The target is the ribonuclease VapC from an unclassified Candidatus Kentron: MMLLDTHIWIRWLSGKSLPRTILSLVETTDPLAISAISCWELVLLSKRNRIKLPLPADEWIERGTMAVGIQCLPLDERILVLAASLSEHHRDPADRMIIATAIAYDAELISFDAIFSDYATSSGLKLIA

The starting design is a minibinder of 81 residues: DRIELIKEIIKKLEELFEKLLKRVNSNAEARLFLIIVFKQFLKRIIRLLGRELGISEEEQEELAEEVDEKYDERIEEIKRD

In silico complex, binder last:
């Protein structure tokens, strides 16, 4: 299973450029997923004018998950406890929940953010950069 | 024959998508997003069906490139709008 961080997911489905290796992985890997927290991040990015959505957020999310055939992995008590317990390399709650989701599902996280590599050494996060 | 089956499934999916797309009015940004999502869906379906039916990775890539060629031209056309 591969897990996309929020920005990879949005760039991919907005038709923005991705490195060829990352694009190949998202087009060919099954199962492919996002964390439910990425849906929350999408809404916040839109509300803060950091992205512009061409559809209402709930419709964009439906198209960006079920309609493209990727999973939206839920947050549960185990993931929330794990996210809160991670080492203090990175403090963003949403990113910590994405990391915790990847660890809980034994998924490979696809992300450009180099800060996540600290969790590869400290917490066993499988990272594709 | 197996490739023909995949192409037939893609054609039916394209027919359904065109009906959906006609229901979206002339909002170019929404149409662009829906076409991008559908392109990616087709490319992922080609890989899923290709593995299930046992066609080679090269054959899967050829089908995916045909999808790219068709829908990338359409995407660029909308962006010039």

The site on the target combines a hydrophobic surface, including W12, L13, L55, W60, A67 and V68, with the acids E27, D30 and E59 and the basic R63. All structures and outcomes here come from computational prediction, and none has been measured.

The binder starts out meeting this site mainly through helix 2. Its F33 nestles among target L13, P54, L55, W60 and R63, with binder A30, L34, I36, V37 and F41 extending the nonpolar face. Further along, binder Q40 hydrogen-bonds to target W12 and E27, while binder K43 and R44 form salt bridges with target E27 and D30, respectively. Each step makes its mutations in the best design so far.

Step 1 makes L20→W, E29→G and I36→M, and the design ranks lower than the start. The tryptophan on helix 1 rests against target R63, but the methionine on helix 2 keeps only target G15, giving up isoleucine's contact with target L13. Glycine still grazes target P54, though its flexibility may weaken helix 2. The starting design is kept.

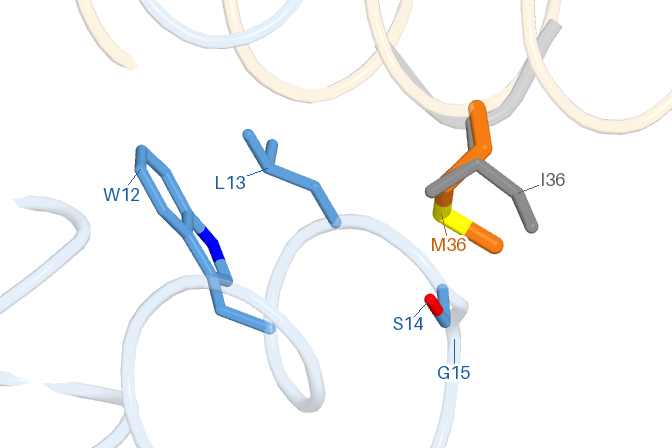
Binder I36→M near target W12, L13, S14 and G15, with the old side chain gray, the new one orange and target residues blue. These views use one predicted model apiece and draw its polar contacts as dashes; the description keeps to bonds found in a majority of the models.

Step 2, with I35→T, Q40→N and E59→D, gives a better predicted binder. Of these positions, only 40 touches the target consistently. The shorter asparagine loses glutamine's hydrogen bonds and lies against target W12 and V68, while binder K39 gains a salt bridge to target E27. Binder V37 shifts from target A67 to V68, and binder F41 does the reverse. A smaller residue may let the helix settle better, although its effect is not isolated. All three mutations are carried forward.

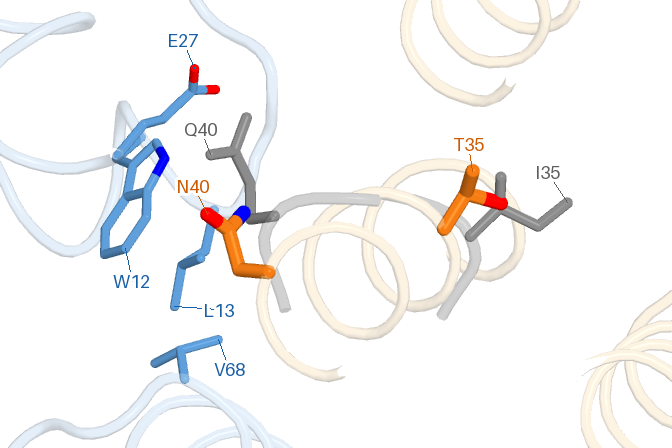
Binder Q40→N and I35→T, with target W12, L13, E27 and V68.

In step 3, V37→A, K39→M and R47→S rank far lower than the step 2 design. The binder cannot be placed reliably, so only the old contacts offer clues. Alanine would fill less of valine's space against target R63 and V68, and methionine cannot replace lysine's salt bridge to target E27. Binder R47 had no stable partner.

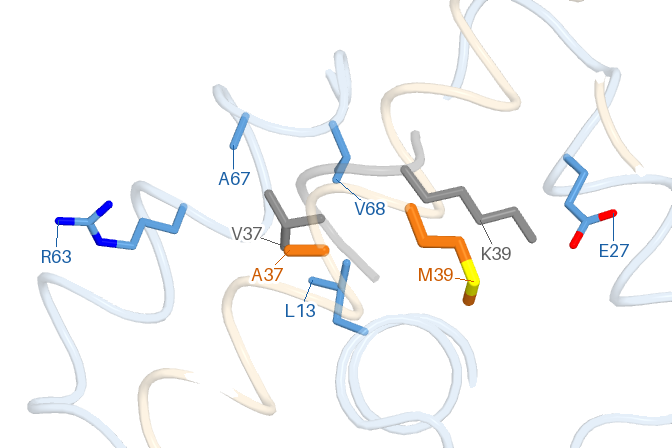
Binder V37→A and K39→M, with target L13, E27, R63, A67 and V68.

Step 4 introduces L32→T, R44→W and K79→Y, which are predicted to destabilize the complex greatly. Binder R44 lay along target V68 and G69, whereas the rigid tryptophan meets only G69. On helix 3, tyrosine loses lysine's hydrogen bond to the backbone of target G15. Binder position 32 is peripheral either way, so the other changes seem likelier causes.

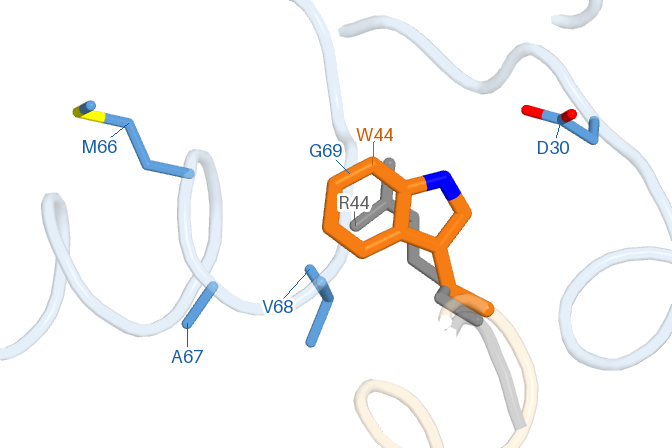
Binder R44→W beside target D30, A67, V68 and G69.

With E29→D, N40→H and Y71→E, step 5 yields a poorer predicted binder. Histidine retains the contacts with target W12 and V68, aspartate settles against target P54, and binder position 71 stays off the interface. Binder F41 loses target A67, perhaps because the larger residue next to it nudges the helix.

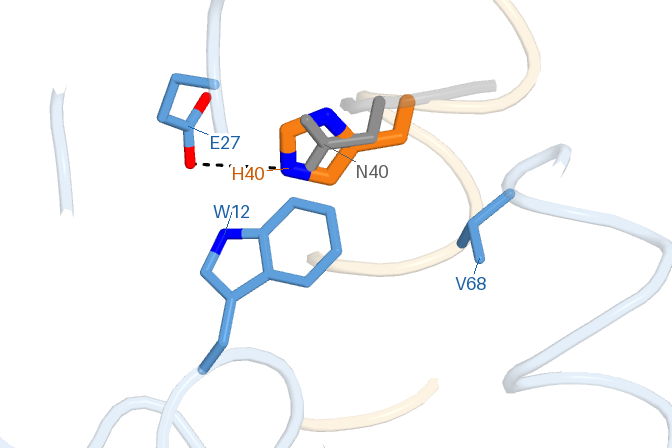
Binder N40→H with target W12, E27 and V68.

Step 6 combines L34→F, N40→D and R44→I and ranks much lower. No trustworthy arrangement of the complex emerges. All three original side chains touched the target: binder L34 at target R63, N40 at target W12 and V68, and R44 at target V68 and G69. An aspartate may be costly between those nonpolar groups and the acidic target E27.

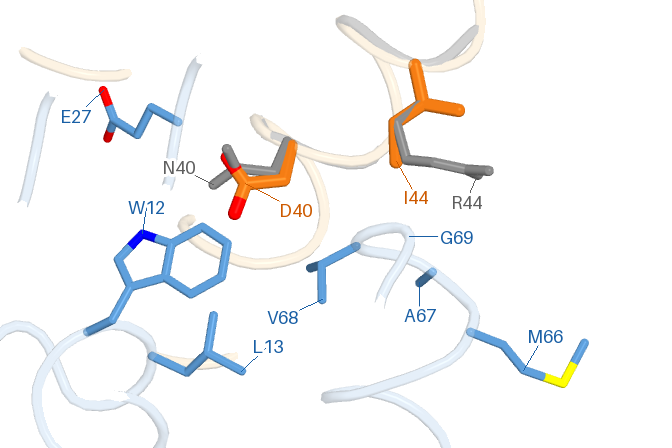
Binder R44→I and N40→D, laid onto the earlier design's pose, with target W12, E27, V68 and G69.

The mutations of step 7, L32→I, F41→G and K79→R, are predicted to destabilize the complex. Phenylalanine leaned on target A67, which glycine hardly reaches, and glycine may also loosen the helix. Nearby, binder V37 loses target R63 and binder K39 loses its salt bridge. Neither the new isoleucine nor the arginine holds on to target G15.

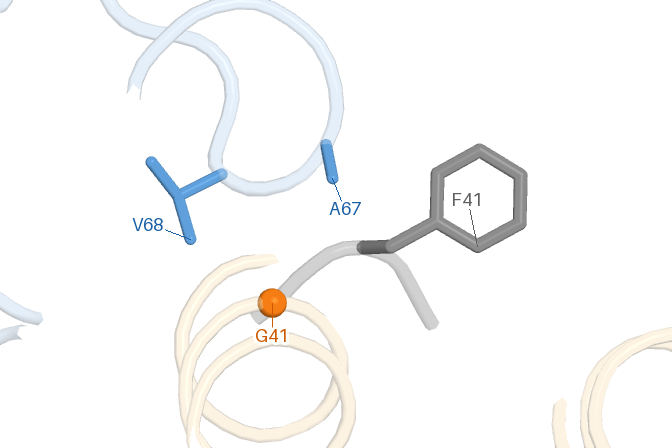
Binder F41→G opposite target A67 and V68.

Step 8 tries L20→D, E29→A and L32→Y, and the result ranks lower. Where leucine only brushed target R63, aspartate forms a salt bridge, and binder R23 pairs with target E59. Tyrosine covers target S14 and G15 and bonds to the G15 backbone, which binder K79 releases. Alanine, like the glutamate before it, just skims target P54. These mostly favorable-looking contacts do not explain the drop.

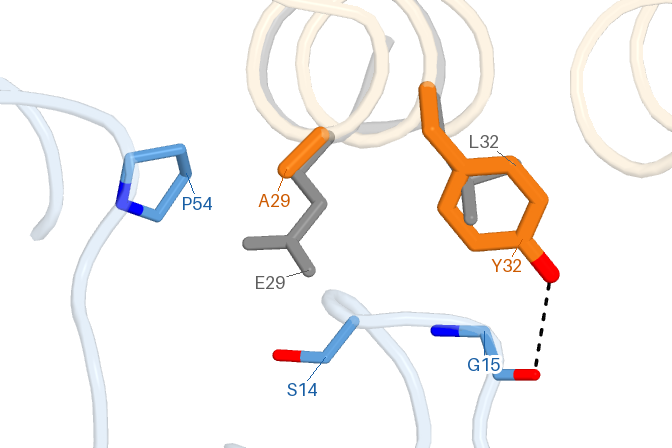
Binder L32→Y and E29→A, with target S14, G15 and P54.

After K22→A, E29→D and Q60→R in step 9, the ranking is essentially unchanged. Binder positions 22 and 60 remain clear of the target. Aspartate makes fuller contact with target P54, and binder R47 gains a salt bridge to target D30, without evident benefit. The step 2 design remains the best design so far.

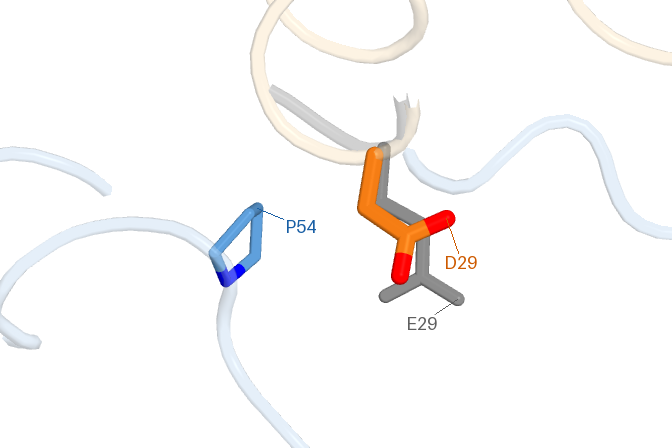
Binder E29→D next to target P54.

Step 10 brings N27→V, I36→D and R47→T, making a far poorer predicted binder. Its position on the target is uncertain. Binder N27, in a loop, and R47 had little or no contact, but I36 sat against target L13. Putting a charge against that leucine is a plausible cause, since a nonpolar neighbor cannot replace the water an aspartate must shed.

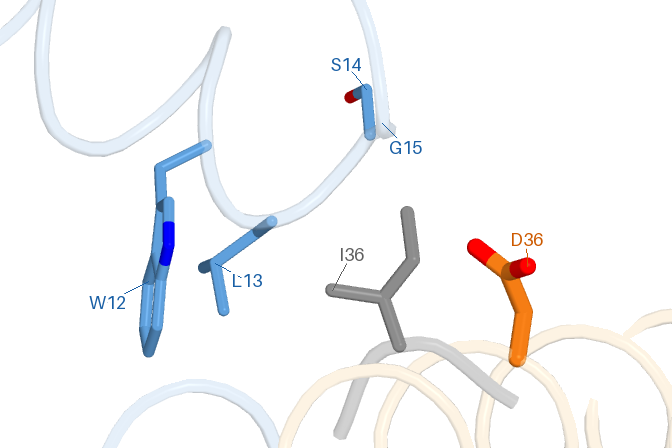
Binder I36→D with target W12, L13, S14 and G15.

In step 11, A30→N, F41→L and K79→L rank far lower. Again there is no dependable model of the complex. The mutations enlarge a residue close to target P54, replace the ring on target A67, and remove the amine that bonded to target G15. Any of these could contribute.

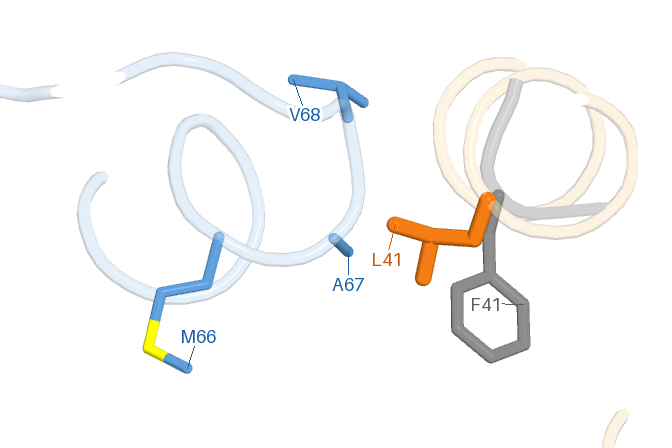
Binder F41→L, laid onto the earlier design's pose, with target M66, A67 and V68.

Step 12 makes L20→Y, V37→M and R44→T, which are predicted to destabilize the complex strongly. Tyrosine gains a hydrogen bond to target R63, and methionine adds target A67 to valine's contacts. Threonine, however, scarcely reaches target V68 and G69, where arginine lay. The lost reach may outweigh the gains, or methionine may crowd the interface.

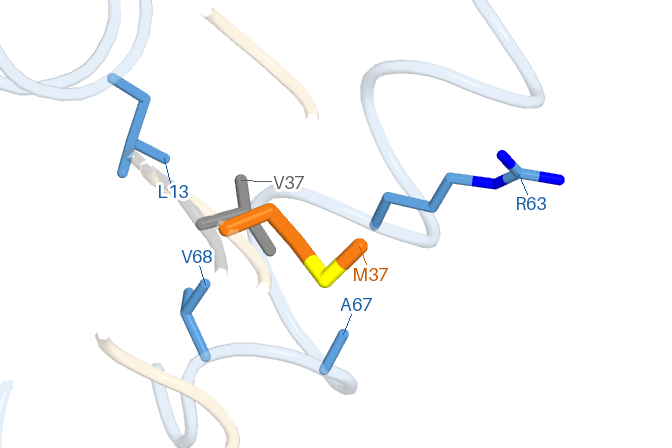
Binder V37→M among target L13, R63, A67 and V68.

E29→M, L32→F and F33→L make step 13 a poorer predicted binder. It also docks differently. Phenylalanine spanned target L13, L55, W60 and R63, whereas leucine sits on target K52, L53 and P54, and the other two positions lose their faint contacts. This suggests that the broad aromatic ring helps fix where the helix lies.

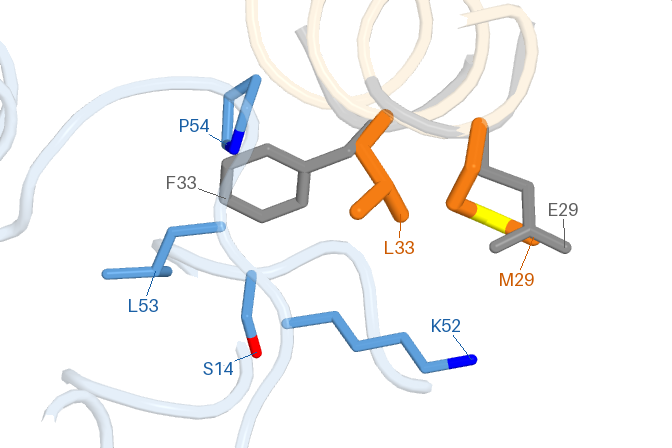
Binder F33→L and E29→M, with the old binder laid onto the new pose, beside target S14, K52, L53 and P54.

Step 14, carrying E29→I, N40→Y and R47→L, ranks much lower. Tyrosine keeps asparagine's partners and extends to target L32 and I70, isoleucine meets target P54, and leucine lies against the charged target D30. Meanwhile binder F41 loses target A67 and binder R44 loses target V68. As with histidine, bulk at position 40 may displace its neighbors, so added contact need not mean a better fit.

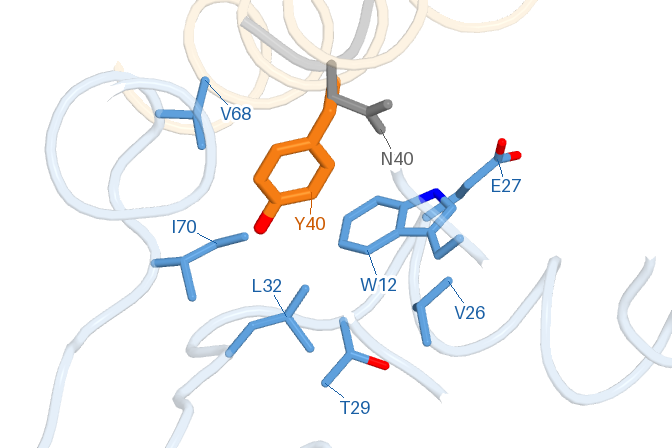
Binder N40→Y with target W12, L32, V68 and I70.

Step 15 introduces L34→Y, R44→N and K79→N and gives a much poorer predicted binder. Tyrosine adds target L55 to leucine's contact with target R63, but binder V37 loses that arginine. Binder N44 trades packing on target V68 and G69 for a hydrogen bond to the V68 backbone, and binder N79 no longer bonds to target G15. Every replacement of R44 so far has accompanied a large drop, hinting that its length and charge matter.

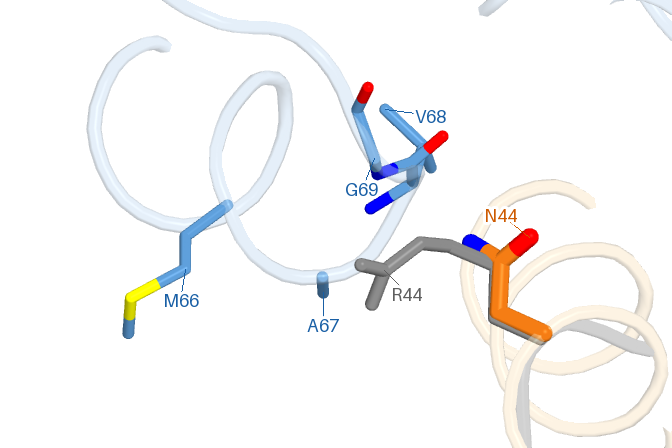
Binder R44→N beside target M66, A67, V68 and G69.

In step 16, L20→D, E57→L and K79→H are predicted to stabilize the complex. As in step 8, aspartate forms a salt bridge with target R63, binder R23 pairs with target E59, and binder N27 bonds to the backbone of target P54. Histidine gives up target G15, and binder position 57 has no lasting contact before or after. The charge pairing on helix 1 is an appealing explanation, but only if the accompanying mutations masked its benefit in step 8. This becomes the best design so far.

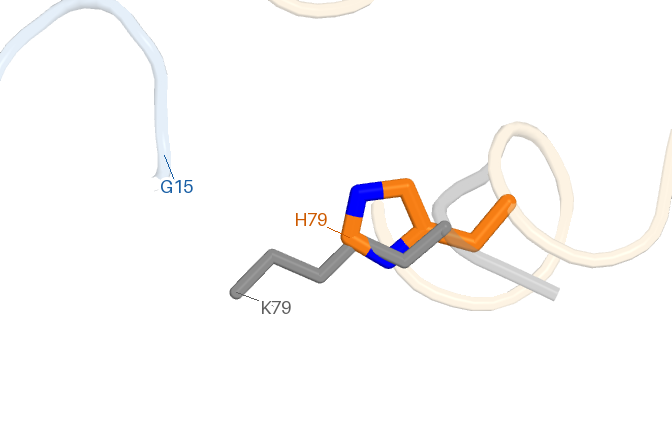
Binder K79→H and target G15.

Step 17 makes R2→P, E8→A and R51→K, and ranks about level with the step 16 design. None of these positions, on helices 1 and 2, engages the target with either side chain, which fits the neutral result. The mutations are not kept.

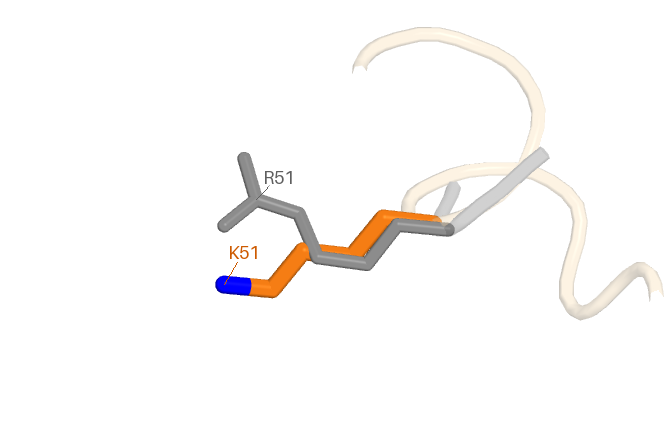
Binder R51→K, with no target residue near enough to draw.

With I10→V, E29→D and R47→Y, step 18 ranks lower. In the best design so far, binder R47 bonds to the backbone of target E27, rests on target T28 and forms a salt bridge with target D30. Tyrosine lies against target E27 and T28 but makes neither polar interaction, a likely cost on this acidic patch. Binder F33 also loses target L13, while contacts at binder positions 10 and 29 stay negligible.

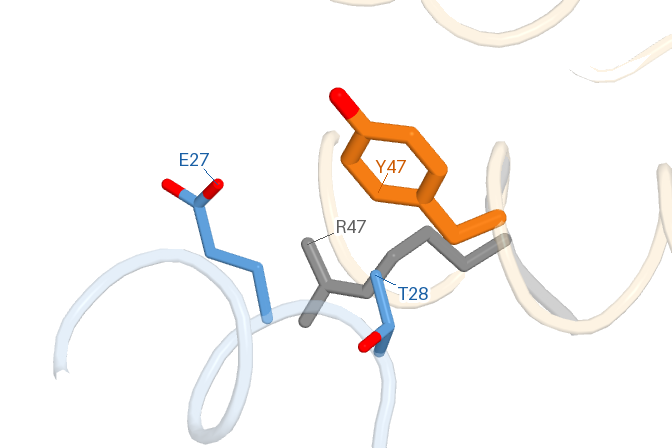
Binder R47→Y, with the old binder laid onto the new pose, near target E27 and T28.

Step 19 combines N27→G, E29→D and I36→R into a poorer predicted binder. Glycine loses the loop's hydrogen bond to target P54, which aspartate only grazes. Arginine leaves isoleucine's partner, target L13, for target S14 and G15, and the salt bridges of binder R23 and K39 disappear. The result fits a preference for a branched hydrophobic residue at position 36, though the loop change may also matter.

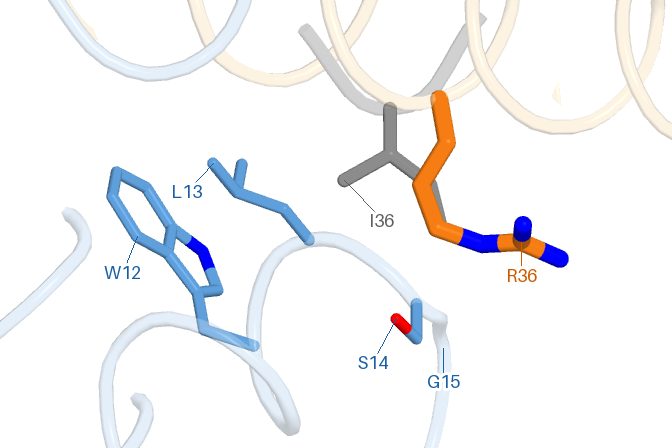
Binder I36→R with target W12, L13, S14 and G15.

The best design overall comes from step 16 and carries L20→D, I35→T, Q40→N, E57→L, E59→D and K79→H. It ranks far higher than the start, and its interface is predicted with confidence.

Its sequence is: DRIELIKEIIKKLEELFEKDLKRVNSNAEARLFLTIVFKNFLKRIIRLLGRELGISLEDQEELAEEVDEKYDERIEEIHRD

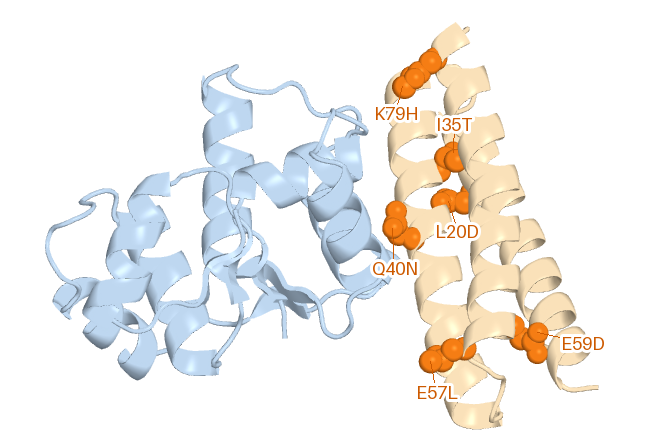
The final complex, with the target pale blue, the binder pale orange and side chains that differ from the start as orange spheres.

Against this target, the predictions favor a helix with a closely fitted nonpolar face. Binder F33 supplies an aromatic ring for target L13, L55, W60 and R63, supported by a small A30 and the aliphatic L34, I36 and V37. At binder position 40, a compact, neutral asparagine suits target W12. Around this core they favor complementary charges: binder K39 and K43 for target E27, the long arginines R44 and R47 for target D30 and the nearby backbone, and binder D20 and R23 for target R63 and E59. Binder N27 adds a hydrogen bond to the backbone of target P54.

Because mutations always come in groups, what to avoid is an inference. The predictions disfavor designs that replace binder R44, remove the rings of F33 or F41, put a charge at position 36, or make position 40 bulky or acidic. Designs with either a smaller or a longer residue in place of binder V37 also rank far lower, which suggests that side chains should match the space available.